Client: The target is an ABM domain-containing protein.

Target sequence: MTVGFVAFHYPGPEHFEEFVGRVRTACEFVRTRPACLTAECWVTADGEAVVTTGRFESAEALKAAFAAARDSGVITERDEREHRPREFFTLLSR

Starting binder: MTFREIVKKLVTERGMTKKSIRDFVRHNRELIESKGSELREMSAEDAVDFLSDKIFEFLIKRDY

Folding the sequences together gives this model.
Amino acid sequence: MTVGFVAFHYPGPEHFEEFVGRVRTACEFVRTRPACLTAECWVTADGEAVVTTGRFESAEALKAAFAAARDSGVITERDEREHRPREFFTLLSR
Amino acid sequence: MTFREIVKKLVTERGMTKKSIRDFVRHNRELIESKGSELREMSAEDAVDFLSDKIFEFLIKRDY
């Protein structure tokens, strides 16, 4: 069963464009992962968040891709340049 | 089956990475020790499923 995800990041305005670049790089990495169907970088229209959405053929592929992304360093821990906690949701198709 | 064998299946069958498993084990020793008898009684597939989910939960919580 395909699964989706959505991730929100809230970089401060001084670092926003840099963070968009980092998230785009992470999306490029994720698109290469086995069974990845999509991985896209967005910003919210109000300019508050950088958002990643994606889809995988299975939950196992999503979990493996996340582990690989973390190991590669494209996903890093939140730091002081991000002024709100990140959010992540796994999505199920209806 | 042994824990070493479960880790091998996580890597070879589920695409987990050795670094992620090592990080999980280091930060979740109490969970692993408290669940040890239950894990030994599970089928191999059930044990691998359980740990796969727990590792993913750990990675998300750590990064998000």

Consultant: All structures and binding outcomes here are predicted, not measured.

Client: What do the binder edits G15I, D23E and R62D do?

Consultant: Predicted affinity is much lower, with no reliable bound arrangement. In the starting binder, D23 forms a salt bridge with target R70, and R62 with target E77. An aspartate at 62 may repel E77, though the edits aren't separated. The starting binder remains the template for further edits.

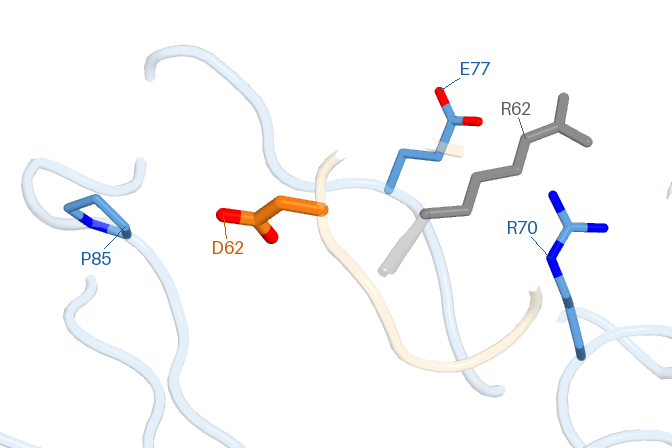
R62D overlaid on the earlier pose near target R70, E77 and P85, with the old side chain gray, the new orange and target residues blue. Dashes in these pictures mark polar contacts in a single prediction; the text counts only contacts that most of the models share.

Client: And S20V in helix 2, with R62M in helix 3?

Consultant: This design has much higher predicted affinity and becomes the template. Position 20 trades a hydrogen bond to target D71 for nonpolar contact with target A67. M62 gives up the E77 salt bridge but removes a positive charge beside target R70. Either change could explain the gain.

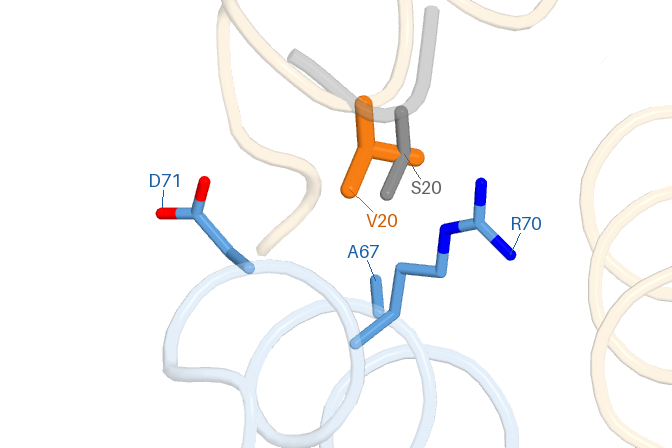
S20V beside target A67, R70 and D71.

Client: What about R14H and D53M?

Consultant: Predicted affinity falls sharply, and the binder has no dependable placement. The template's loop residue R14 pairs with target E60, and its D53 with target K63. Mostly neutral histidine and nonpolar methionine probably cannot replace those salt bridges.

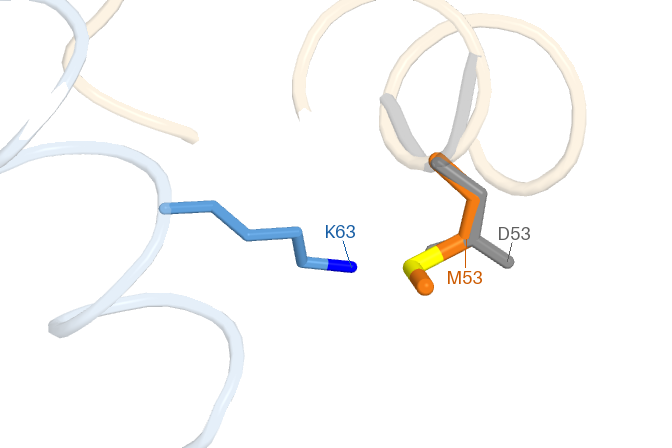
D53M overlaid on the earlier pose beside target K63.

Client: How does S52D with D53Q fare?

Consultant: It is much lower in predicted affinity. The salt bridge to target K63 moves to binder D52, while Q53 hydrogen-bonds to that lysine. Farther along helix 3, binder D63 loses its contacts with target R70 and I75, so relocating the charge may unsettle the helix's fit.

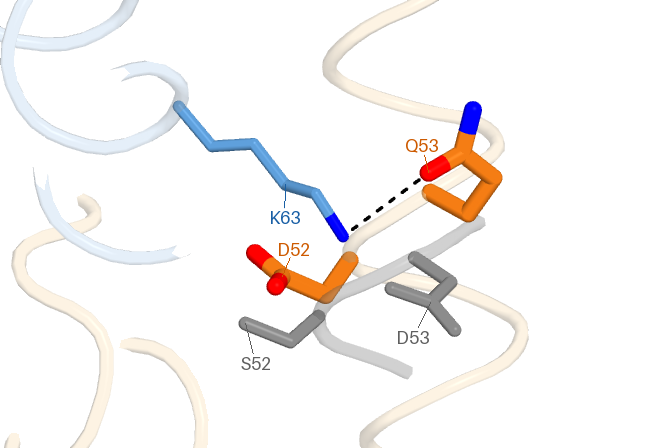
S52D and D53Q beside target K63.

Client: What happens with K19R, F56N and D63E?

Consultant: Predicted affinity is far lower, and no trustworthy complex emerges. The template's F56, in helix 3, rests against target L62, K63, F66 and F88. Small, polar asparagine seems poorly suited to that largely hydrophobic patch, although the other edits may contribute.

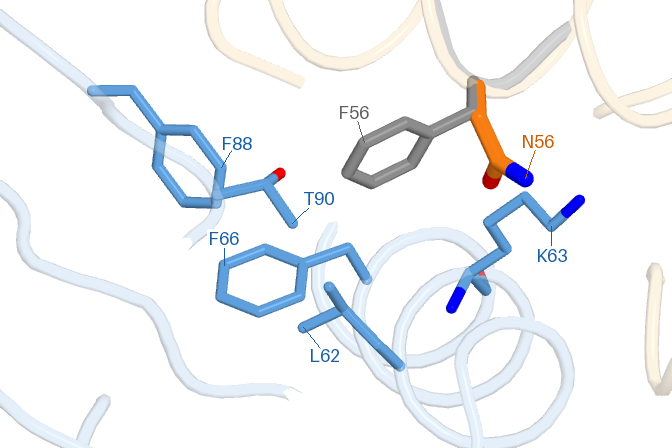
F56N overlaid on the earlier pose near target L62, K63, F66 and F88.

Client: And K19G, F56L and D63Y?

Consultant: These give much lower predicted affinity. G19 loses contact with target D71, and L56 no longer reaches target F88. Y63 lies against target R70 and I75 through E77, but lacks the aspartate's salt bridge to R70 and backbone hydrogen bond to target R86. Any of these losses could matter.

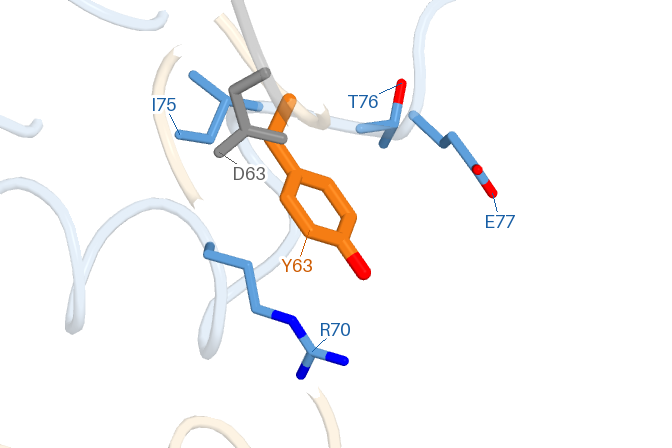
D63Y beside target R70, I75, T76 and E77.

Client: What does F56H with I60V do?

Consultant: Predicted affinity drops steeply, leaving the bound position uncertain. Both template residues touch target F88. A more polar ring and a shorter aliphatic side chain plausibly cover it less well.

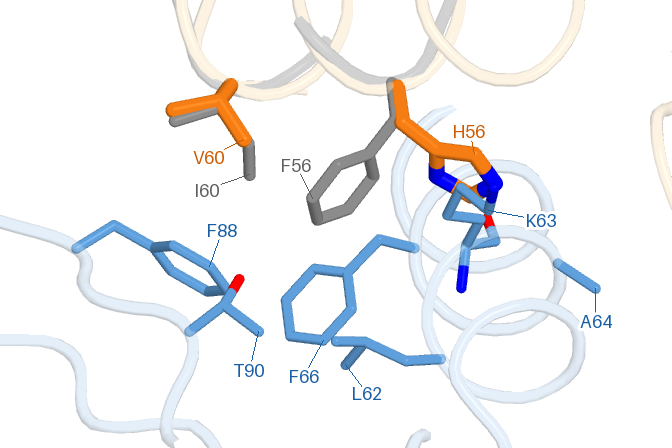
F56H and I60V overlaid on the earlier pose near target L62, K63, F66 and F88.

Client: How about K19E, S52E and D63P?

Consultant: The design ends up much lower in predicted affinity. E19 only grazes target D71, and E52 touches target K63 without a salt bridge. P63 exchanges the aspartate's contacts for target T76 through D79, while binder Y64 loses target A7 and F66. Proline may distort the helix end and displace that tyrosine.

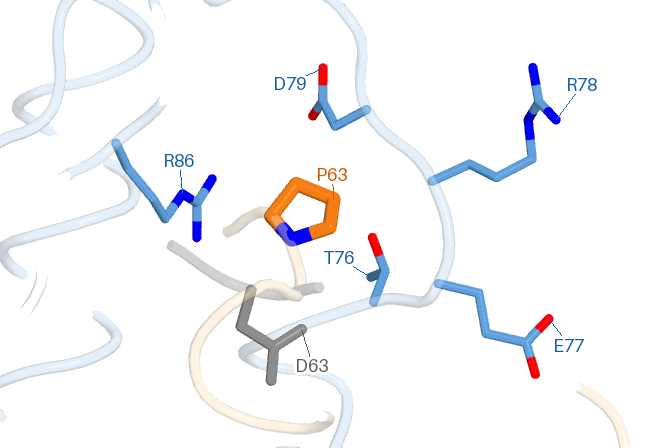
D63P near target T76 through D79 and R86, with the old binder overlaid on the new pose.

Client: What comes of L59F and M62Q?

Consultant: Predicted affinity is about the same, so the template stays. F59 keeps the leucine's contacts with target A67 and R70 and adds F66. Q62 hydrogen-bonds to R70, which methionine only brushes. However, binder F56 loses target F66, so the packing may just be redistributed.

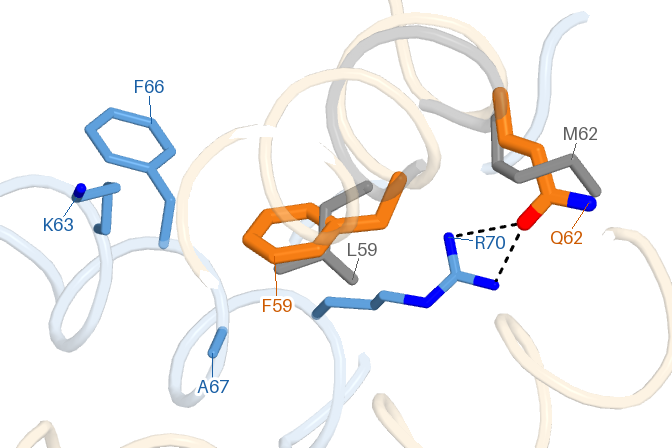
L59F and M62Q near target K63, F66, A67 and R70.

Client: And T17H, K19R and D63Y?

Consultant: Predicted affinity is lower. Loop residue H17 adds contact with target A67 and A68 and a hydrogen bond to target D71, with which R19 forms a salt bridge. Y63 keeps the backbone bond to target R86 but replaces the R70 salt bridge with a hydrogen bond, and binder Y64 loses target F66. Those losses may outweigh the additions.

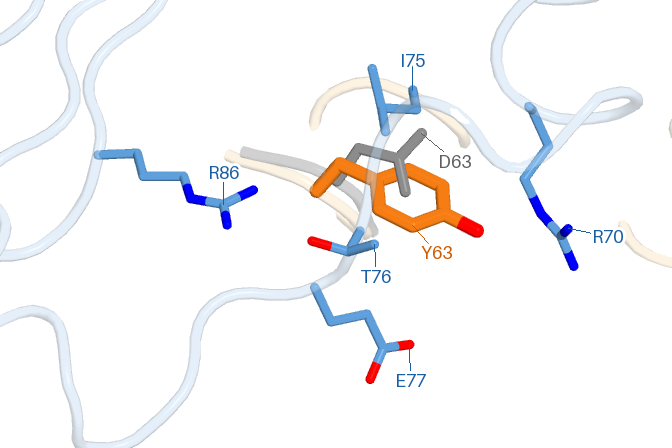
D63Y among target R70, I75, T76, E77 and R86.

Client: What about G15W with F56D?

Consultant: Far lower predicted affinity results, with no credible docked structure. Aspartate would put a charge on the hydrophobic patch that binder F56 covers, which is usually costly. Tryptophan might also crowd the binder loop where glycine skims target A64.

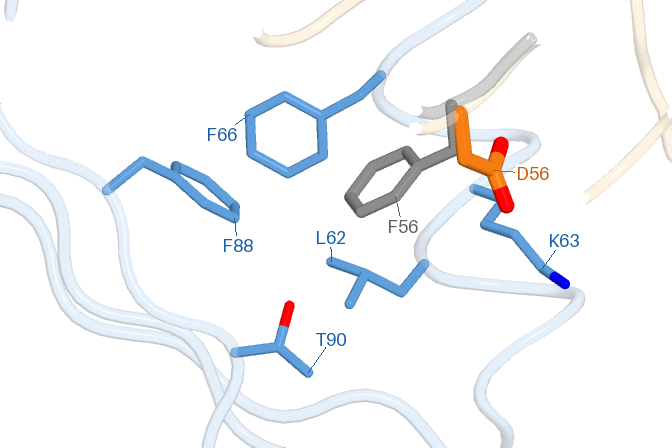
F56D overlaid on the earlier pose near target L62, K63, F66 and F88.

Client: How do K19S, S52G and I60V fare?

Consultant: They lower predicted affinity, and the contacts don't show why. S19 gains a hydrogen bond to target D71, position 52 still hardly meets target K63, and V60 touches target F66 as well as F88. Glycine might destabilize helix 3.

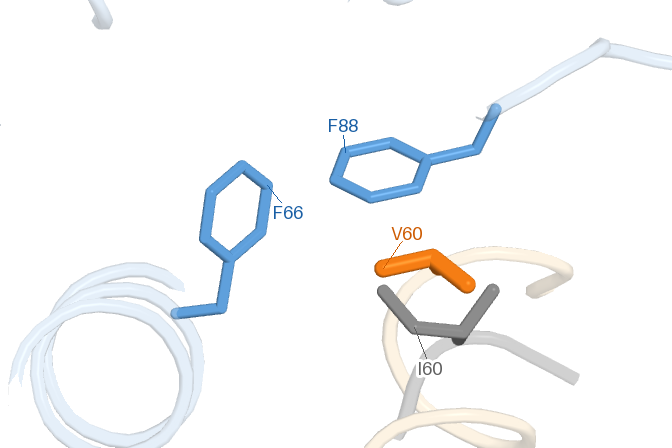
I60V beside target F66 and F88.

Client: And D23E with I60L?

Consultant: Predicted affinity is essentially unchanged, and the template is kept. The longer E23 turns a glancing contact with target R70 into a salt bridge, while L60 meets target F88 as isoleucine does. The pair seems tolerated, but the added salt bridge brings no evident net benefit.

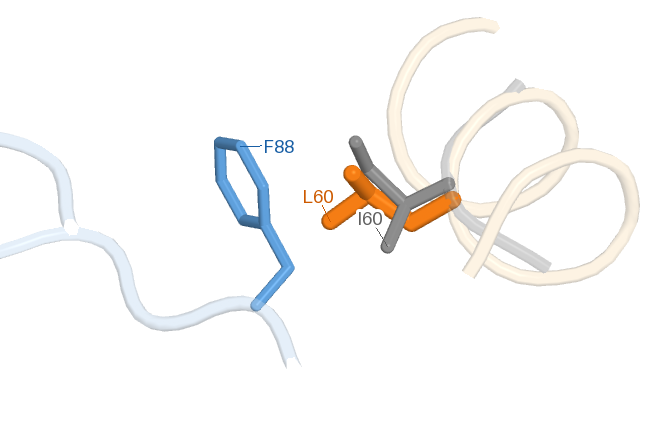
I60L beside target F88.

Client: What happens with K19D, R22E and D63Y?

Consultant: Predicted affinity is higher, making this the template. Y63 gives up the salt bridge to target R70 but spreads over R70, I75, T76 and E77, retaining the backbone bond to target R86. Binder D23 now pairs with R70, and binder T17 hydrogen-bonds to target D71.

In helix 2, D19 sits near the like-charged D71 and position 22 still makes no lasting contact, so neither offers an obvious explanation. Yet D63Y also appears in designs with lower predicted affinity, so the credit belongs to the combination.

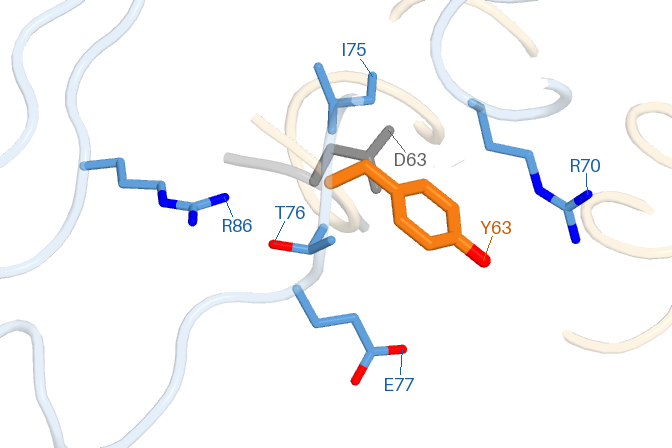
D63Y with target R70, I75, T76, E77 and R86.

Client: What do T17R and D53E do?

Consultant: Predicted affinity is much lower, with no reliable binding geometry. Bulky arginine may disrupt the threonine's hydrogen bond to target D71, and the longer glutamate may misalign the salt bridge to target K63. Complementary charge alone appears insufficient.

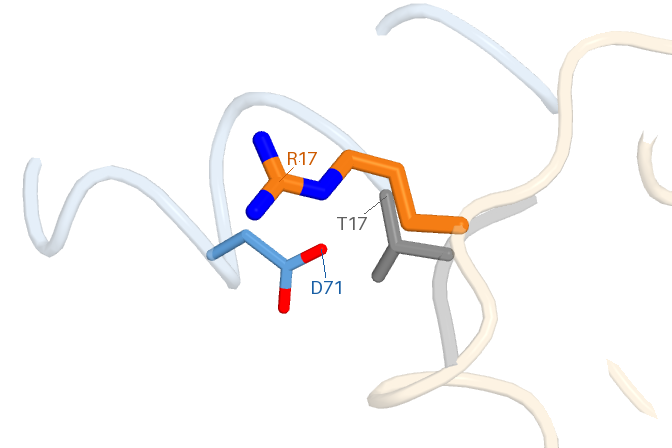
T17R beside target D71.

Client: And K9I, F58W and I60V?

Consultant: They bring a large drop in predicted affinity. V60 keeps target F88 but loses F66, which I60 touches in this template. Binder positions 9, in helix 1, and 58, in helix 3, have no persistent target contact before or after, so any effect there may come through the binder's fold.

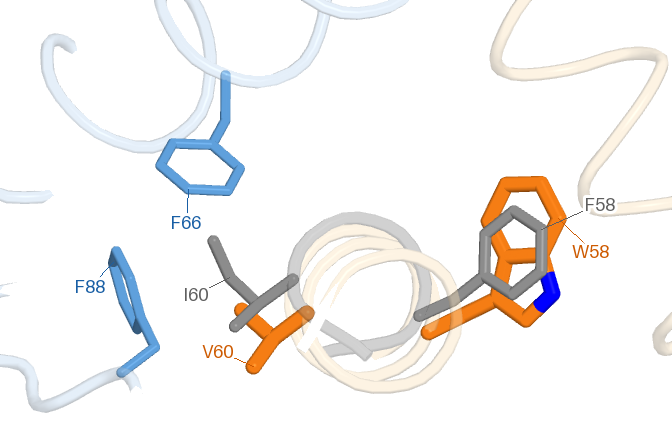
I60V and F58W with target F66 and F88.

Client: Which design is best overall?

Consultant: The predictions favor the one carrying S20V and R62M, followed by K19D, R22E and D63Y. Its predicted affinity is much higher than the starting binder's, and its interface is modelled with confidence.

Its sequence: MTFREIVKKLVTERGMTKDVIEDFVRHNRELIESKGSELREMSAEDAVDFLSDKIFEFLIKMYY

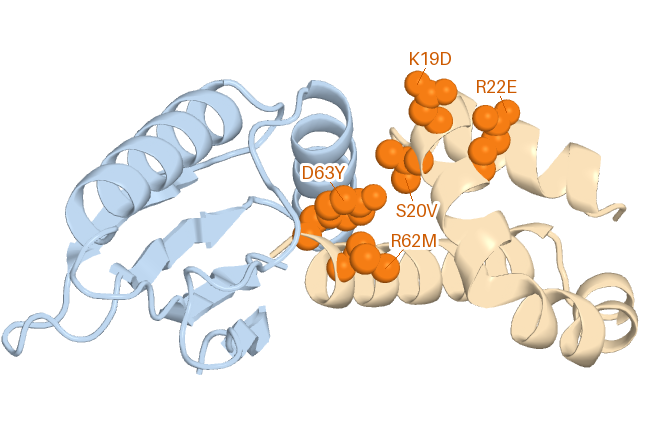
The whole final complex, with the target pale blue, the binder pale orange and side chains that differ from the start as orange spheres.

Client: So what does this target want from a binder?

Consultant: The predictions favor a hydrophobic center: binder F56, I60 and Y64 over target F66 and F88, with V20 and L59 against target A67. Around it, they favor binder R14, D53 and D23 pairing with target E60, K63 and R70 respectively, and binder T17 hydrogen-bonding to target D71. An uncharged residue at binder position 62 appears suitable, as does tyrosine at 63 along the target's I75 to E77 loop, at least alongside D19 and E22.

They disfavor designs that replace F56 or D53, shorten I60 to valine, or put glycine at 52, aspartate at 62 or proline at 63. Every edit comes with others, so these preferences are inferences from combinations.